Student: The target is the delta subunit of ATP synthase from Carnobacterium, and the binder is a 66-residue minibinder.

Target: MNNRQLADAFYQDSKEKGIVDVAFDNMMDVRQVLETIPNLGTILVDPRLEKYKRDHLLADLIQHFDINTQSFLHMLYDYQLISDIRDVVNEFEKIYDYKNRTVVAKVTTAVQLTESQKERLIDVMKQKLDAKKVLLHTIVDEHVLGGVVIEAESQVYDGSIRSNLEALEKQLIR

Starting binder: SLQEYYKKIRQNLIPILDSLYKHGFNKEEVDIFLKEAEKSEAFRKAIKNASPEERKLIESKLSLFN

Predicted starting complex, target first:
């Protein structure tokens, strides 16, 4: 596993346990320690230092973290991956920031969307974009080709989102 | 600020030195730790900019290792 994959695995585990925000705070605390001692990860794998002493040093540094974060850091330590901890923290932050973004979606439709259609569209877009929030900017244009065009993050979404809207319309209106 | 950044490095160093002492690190092991830490420009500047009081505290902690 590379450092991006390690960070992603920890992010997904934290998400499943509902502790992503705590995990993020713990990773930023690790970054603060690394700002103090930038080569701490190298020291923690240095064979010139007795292993049991390094075990205790790690335990002291992380004892106040969430138990799941402690388990992750011990796993990195046990597999001698802790020397990469700075990169793992950086990759975790990138994933966290991306997943916590708000996306503005421009939605052009031939007829005005109902509030329930907007709510469903927001849910679909959150899943498709893997984003925390989606804000709709709706525009009605009777001439729009295909009946719906959705633009977000410099991408145009058609087809699959339209199919979800059509299914919802059949369910609620007909 | 830069000065607040260096101050935080110095403040965080103290519990690290306490942990090293608590767990029986000897002088040679602490010297390995310090040699690696001193490779960092930020660490060197944080120590260089320490007040006389901060420097005395750090030196007193280091004197405990033998």
């Amino acid at each position: 596993m590379n450092n991006r994959q390690l960070a992603d695995a920890f992010y997904q585990d934290s998400k499943e346990k509902g502790i992503v925000d705590v995990a993020f705070d713990n990773m930023m605390d690790v970054r603060q320690v690394l700002e103090t001692i930038p080569n701490l990860g190298t020291i923690l794998v240095d064979p010139r230092l007795e292993k049991y002493k390094r075990d205790h040093l790690l335990a002291d540094l992380i004892q106040h973290f969430d138990i799941n974060t402690q388990s992750f850091l011990h796993m990195l330590y046990d597999y001698q991956l802790i020397s990469d901890i700075r990169d793992v923290v950086n990759e975790f932050e990138k994933i966290y920031d991306y997943k916590n973004r708000t996306v503005v979606a421009k939605v052009t439709t031939a007829v005005q969307l109902t509030e329930s259609q907007k709510e469903r569209l927001i849910d679909v877009m959150k899943q498709k974009l893997d984003a925390k929030k989606v804000l709709l900017h709706t525009i009605v244009d009777e001439h729009v080709l295909g009946g719906v065009v959705i633009e977000a993050e410099s991408q145009v979404y058609d087809g699959s989102i339209r199919s979800n809207l059509e299914a919802l319309e059949k369910q609620l209106i007909r | 600020s830069l000065q607040e950044y260096y101050k935080k490095i110095r403040q965080n160093l103290i519990p690290i030195l306490d942990s090293l002492y608590k767990h029986g690190f000897n002088k040679e092991e602490v010297d390995i730790f310090l040699k690696e830490a001193e490779k960092s420009e930020a660490f060197r500047k944080a120590i260089k900019n320490a007040s006389p009081e901060e420097r005395k505290l750090i030196e007193s902690k280091l004197s405990l290792f033998n």

Where do they meet?

Tutor: On a mostly helical stretch from target Gln32 to Gln63. Its hydrophobic Ile37, Ile43, Leu49 and Leu57 lie among polar residues such as Glu35, Thr36, Lys53 and Asp60. All structures here are computed, so every effect on binding is a prediction rather than a measurement.

Student: Binder Ser19, in helix 1, hydrogen-bonds to target Asp60. If I introduce S19Q, does binding go down?

Tutor: Yes, it is predicted to drop. Gln19 touches Asp60 without the hydrogen bond, perhaps because it is too long to line up.

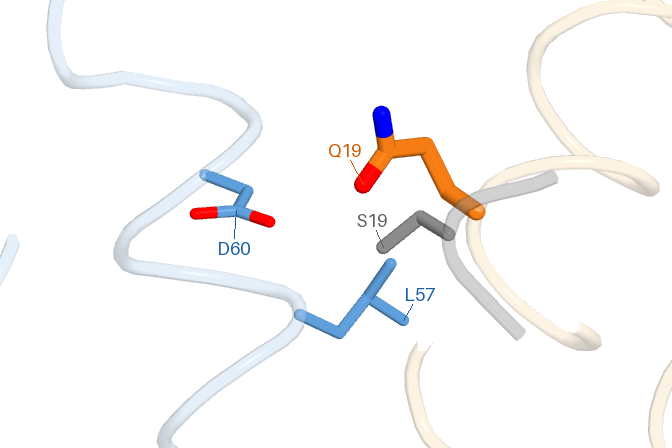
S19Q beside target Leu57 and Asp60, with the old side chain gray, the new one orange and target residues blue. Only one of the repeated predictions is pictured each time, with dashes for its possible hydrogen bonds; the discussion ignores those that don't recur across predictions.

Student: Binder Ile9, also in helix 1, rests against target Thr36. Does I9E cost us anything?

Tutor: Yes, the model loses binding. Glu9 hydrogen-bonds to Thr36 but brings its negative charge near target Glu35, and repulsion may outweigh the gain.

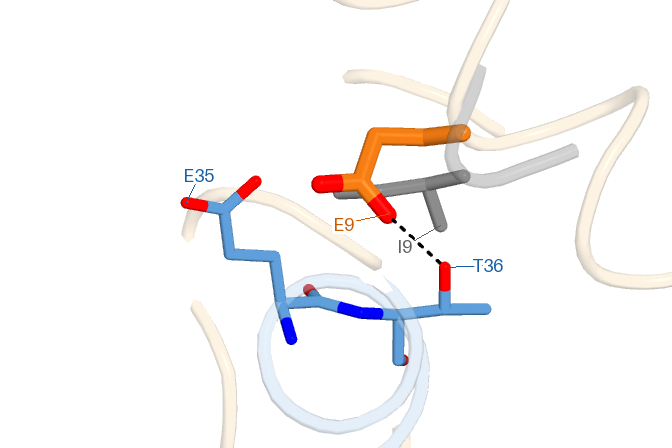
I9E with target Glu35 and Thr36.

Student: Binder Asn12 touches target Thr36, and Ser19 bonds to Asp60. How does N12H/S19F change affinity?

Tutor: Predicted affinity falls sharply, and no reliable complex emerges. Phenylalanine cannot make serine's hydrogen bond, but either edit could be responsible.

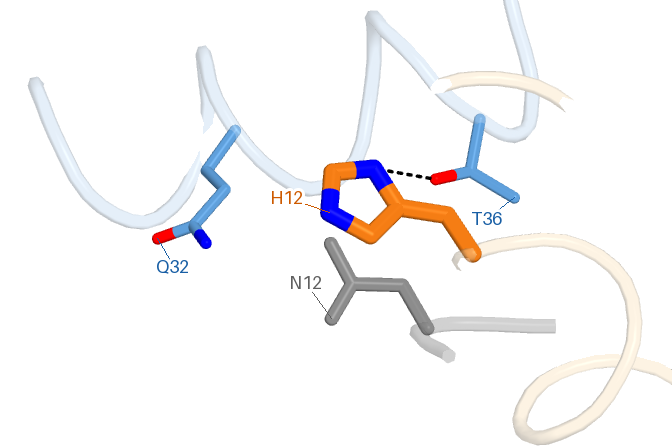
N12H with target Gln32 and Thr36.

Student: Phe25, in a binder loop, lies against target Leu49, Lys53 and Leu57. Does F25E compromise binding?

Tutor: Yes, severely in the prediction, which leaves the binder's placement uncertain. A carboxylate is probably a poor substitute for a ring covering two leucines, even beside a lysine.

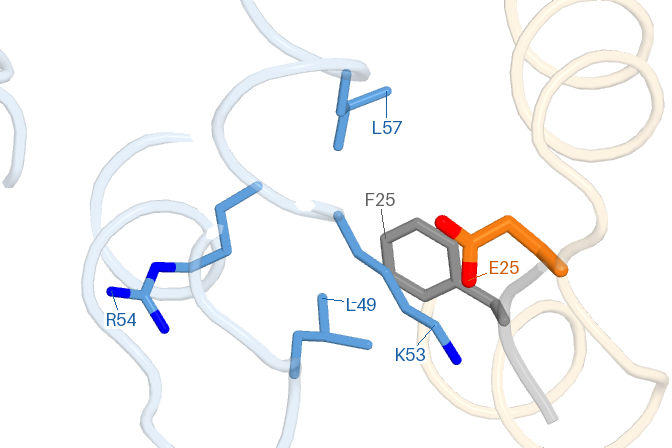
F25E with target Leu49, Lys53, Arg54 and Leu57.

Student: In helix 1, binder Tyr5 contacts target Glu35, while Leu13 grazes Thr36 and Ile37. Where does Y5F/L13F stand?

Tutor: Ahead, by prediction, so it becomes the parent sequence. Phe5 keeps Glu35 and Phe13 settles against Thr36. Binder Ile16 also gains target Ile37, and binder Phe33 gains Leu49. Fuller packing may explain it, though neither edit can be credited alone.

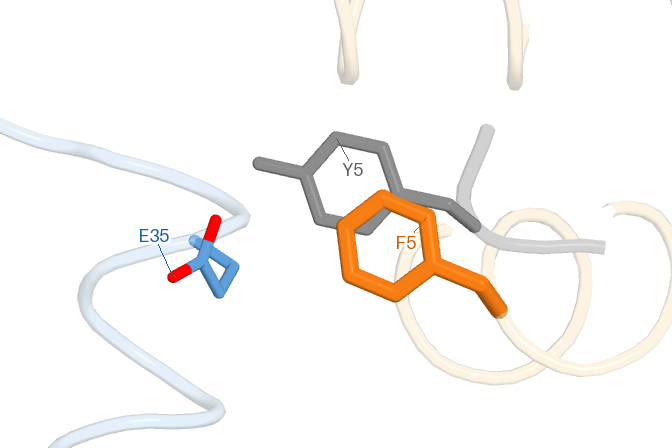
Y5F beside target Glu35.

Student: Binder Phe33, in helix 2, spans target Ile37, Ile43, Leu49 and Leu57. Does F33L make the binder stickier?

Tutor: No, less sticky in the model. Leu33 keeps both isoleucines but loses both leucines, which suggests this patch needs the ring's reach.

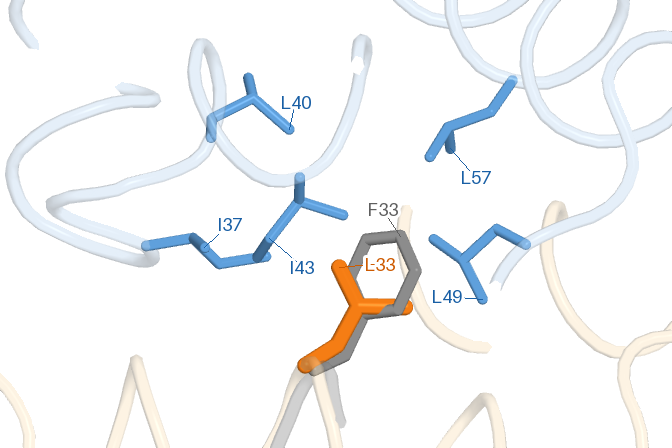
F33L among target Ile37, Leu40, Ile43, Leu49 and Leu57.

Student: Binder Lys22, in helix 1, only brushes target Asp60. With K22H, does binding go down?

Tutor: Yes, computed binding drops. His22 makes no lasting target contact, and losing a positive charge near Asp60 may weaken a loose attraction.

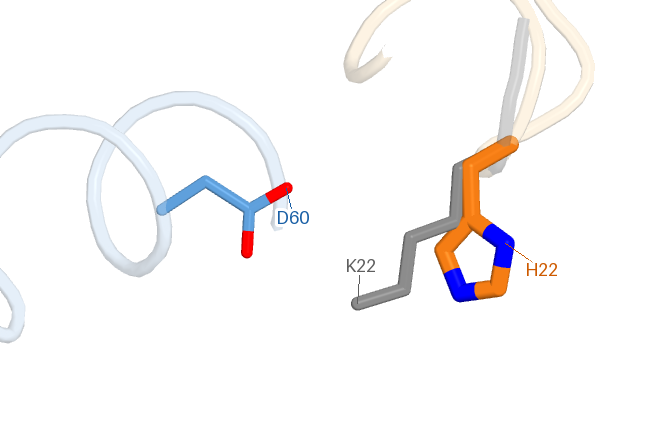
K22H near target Asp60.

Student: The binder's own Leu57, in helix 4, has no persistent contact with the target. Does L57E cost us anything?

Tutor: No, it gains predicted binding and joins the parent sequence. Glu57 also stays off the target, so the contacts don't explain the gain.

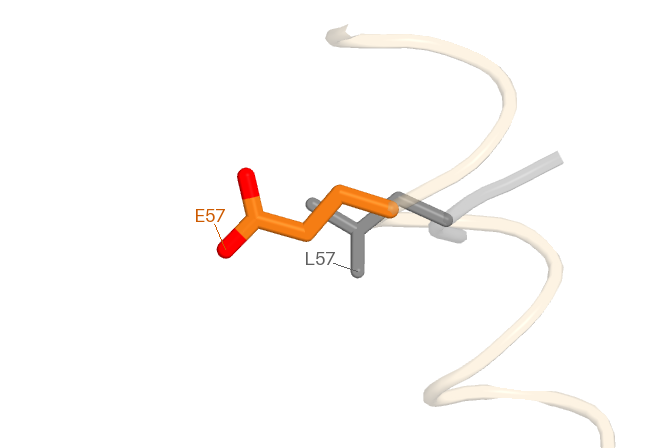
Binder L57E, with no target residue near enough to draw.

Student: Binder Ile9 now lies against target Glu35 and Thr36. How does I9Y change affinity?

Tutor: It is expected to lower it greatly. Tyr9 hydrogen-bonds to the backbone of both, and some other contacts form, but binder Phe5, Ile32 and Phe33 lose target Glu35, Ile43 and Leu49, respectively. The bulky ring may shift the binder. Both replacements suggest that a compact nonpolar side chain fits better.

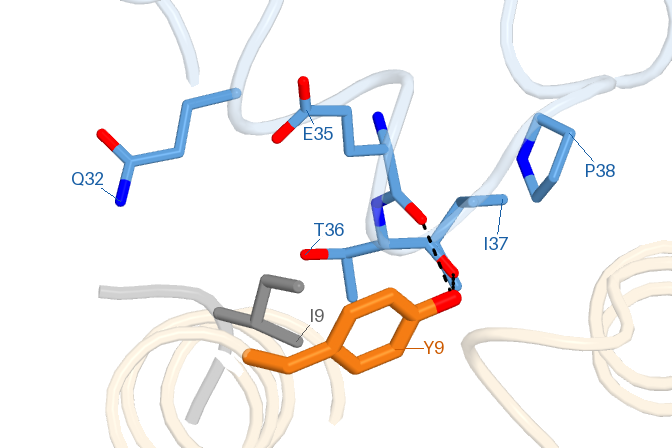
I9Y with target Gln32, Glu35, Thr36, Ile37 and Pro38.

Student: Binder Glu36, in helix 2, touches target Ile37 and Ile43 and hydrogen-bonds to Asn39, including its backbone. Does E36Q compromise binding?

Tutor: Yes, according to the model. Gln36 keeps Ile43 and a bond to Asn39, but loses the backbone bond and Ile37. A carboxylate has two accepting oxygens to an amide's one, which may suit this target loop.

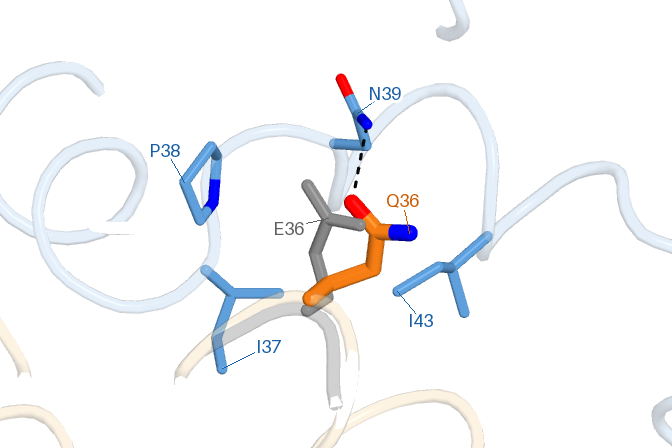
E36Q with target Ile37, Pro38, Asn39 and Ile43.

Student: Binder Glu29, in helix 2, touches target Leu49 and forms a salt bridge with Lys53. Where does E29R stand against the parent sequence?

Tutor: Far behind in predicted binding, with no dependable docking. Arginine presumably turns the attraction to Lys53 into repulsion.

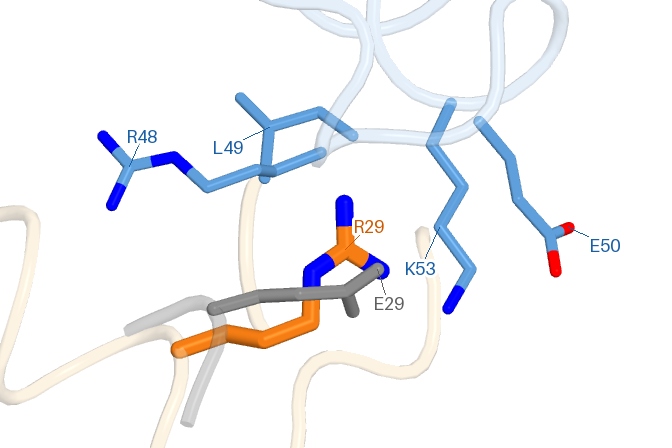
E29R, overlaid on the parent's pose, with target Arg48, Leu49, Glu50 and Lys53.

Student: In helix 1, binder Gln3 makes no regular target contact, while His23 touches target His56 and hydrogen-bonds to Asp60. Does Q3K/H23N make it stickier?

Tutor: No, it is modelled as much less sticky. Yet Asn23 keeps both interactions, Lys3 stays clear, and only binder Lys8's contact with target Gln32 disappears. That hardly explains so large a drop, and neither edit can be singled out.

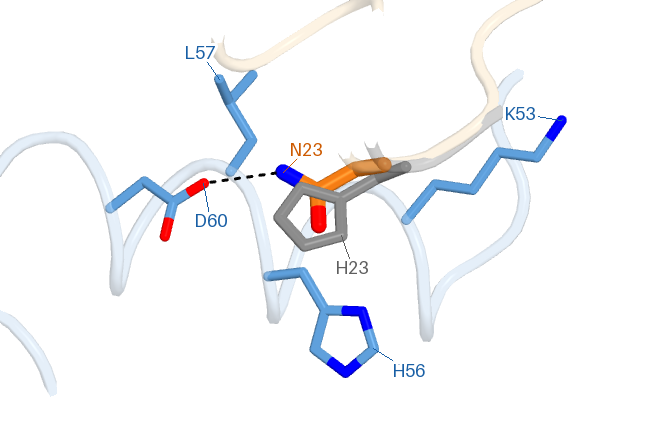
H23N with target Lys53, His56, Leu57 and Asp60.

Student: Binder Ile32, in helix 2, meets target Ile43 and Arg48. Binder loop residue Ser40 touches Pro38 and hydrogen-bonds to the Glu35 backbone. With I32L/S40I, does binding go down?

Tutor: Yes, predicted binding drops steeply, and the model cannot place the binder with confidence. Losing serine's hydroxyl could matter, as could the changed branching at position 32.

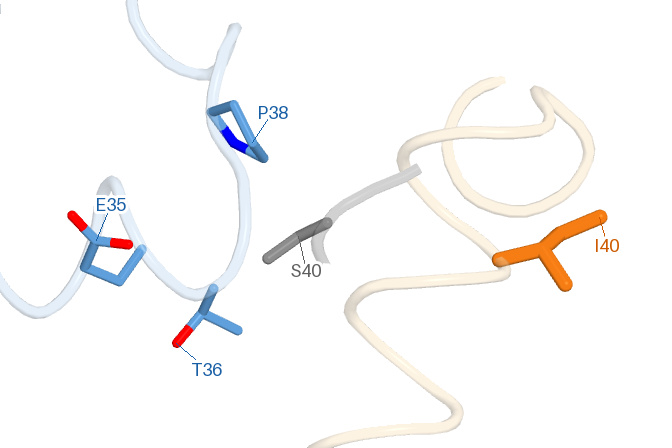
S40I, superimposed on the parent's pose, with target Glu35, Thr36 and Pro38.

Student: Back to binder Glu29, which touches target Leu49 and pairs with Lys53. Does E29M cost us anything?

Tutor: Yes, a great deal of computed binding, and the docking is again uncertain. Methionine is neutral, so repulsion alone cannot explain both replacements. Their shared loss of the salt bridge is the likelier cause.

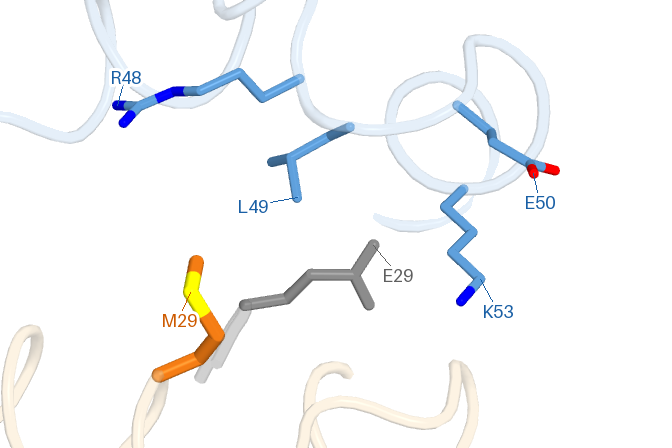
E29M with target Arg48, Leu49, Glu50 and Lys53.

Student: Binder Phe5 contacts target Glu35, and Ser19 still bonds to Asp60. How does F5W/S19K change affinity?

Tutor: The prediction is lower affinity. Trp5 only skims Glu35, while Lys19 reaches Leu61 and, like binder Lys22, forms a salt bridge with Asp60. However, binder Phe25 and Phe33 lose target Leu49, and binder Ile32 loses Ile43. Either edit may have traded away that hydrophobic packing.

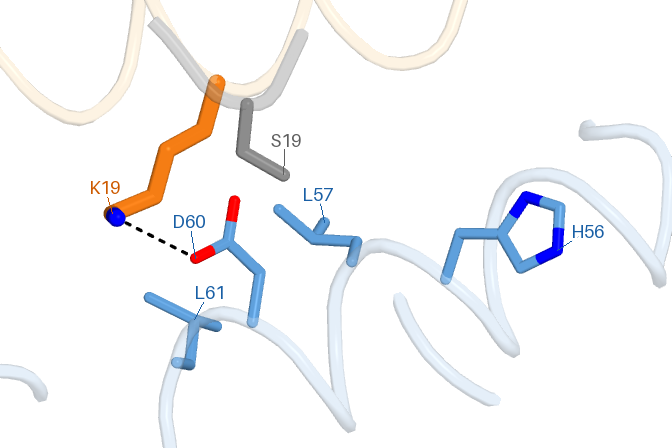
S19K with target His56, Leu57, Asp60 and Leu61.

Student: Binder Pro15, in helix 1, has no stable target contact. Does P15F compromise binding?

Tutor: No, it's a predicted improvement, and the parent sequence takes it. Phe15 lies against target Asp60 and Leu61, and binder Ile9 gains a backbone hydrogen bond to Thr36. The ring probably buries more surface, and removing proline may also steady the helix.

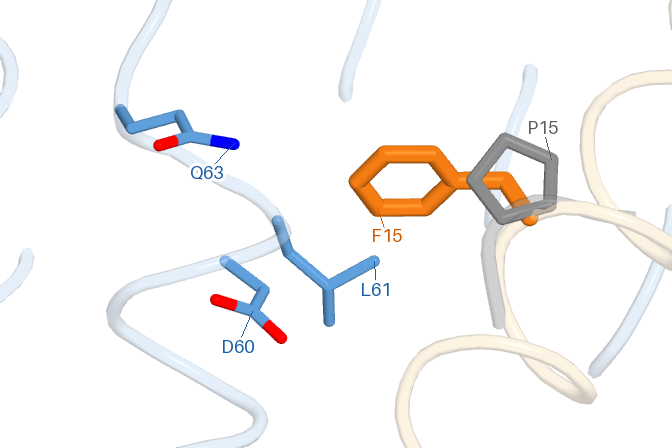
P15F with target Asp60, Leu61 and Gln63.

Student: Binder His23 still touches target His56 and bonds to Asp60. Where does H23Q stand?

Tutor: About level in the model, so the parent sequence stays. Gln23 hydrogen-bonds to both residues, and its amide apparently substitutes for histidine's polar ring.

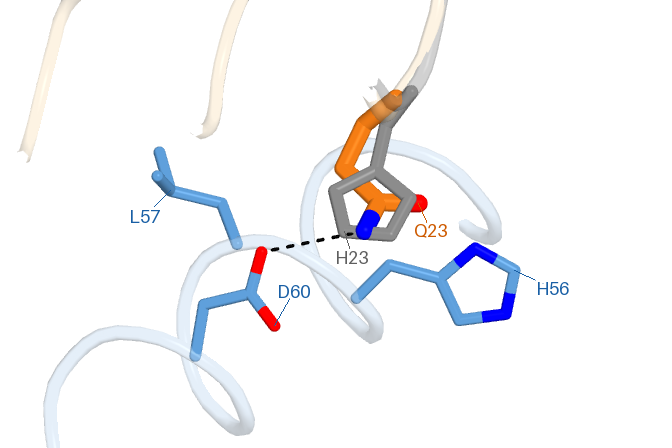
H23Q with target His56, Leu57 and Asp60.

Student: Which design is best overall?

Tutor: The one carrying Y5F/L13F/P15F/L57E. It is predicted to bind far better than the start, with a confidently modelled interface.

Final binder: SLQEFYKKIRQNFIFILDSLYKHGFNKEEVDIFLKEAEKSEAFRKAIKNASPEERKEIESKLSLFN

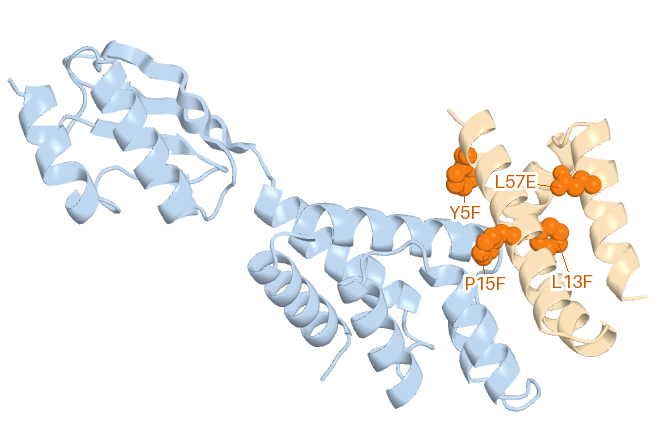
The final complex, with the target pale blue, the binder pale orange and the changed side chains as orange spheres.

Student: What does this target want from a binder?

Tutor: The predictions favor phenylalanines at binder positions 25 and 33 over the hydrophobic patch around target Leu49, and another at 15 against Leu61. Phe5 and Phe13, supported only as a pair, flank a compact Ile9 beside target Glu35 and Thr36.

Around that packing, they favor binder Glu29 for target Lys53, and binder Glu36 for Asn39. Near target Asp60, they favor a small Ser19, a positive Lys22, and histidine or glutamine at 23. Binder Glu57 is preferred for reasons the contacts don't show.

They disfavor an acid or a bulky ring at binder position 9, a charge at 25, a smaller side chain at 33, and losing the acid at 29. New polar bonds are a doubtful bargain when the packing on target Ile43 and Leu49 is lost with them.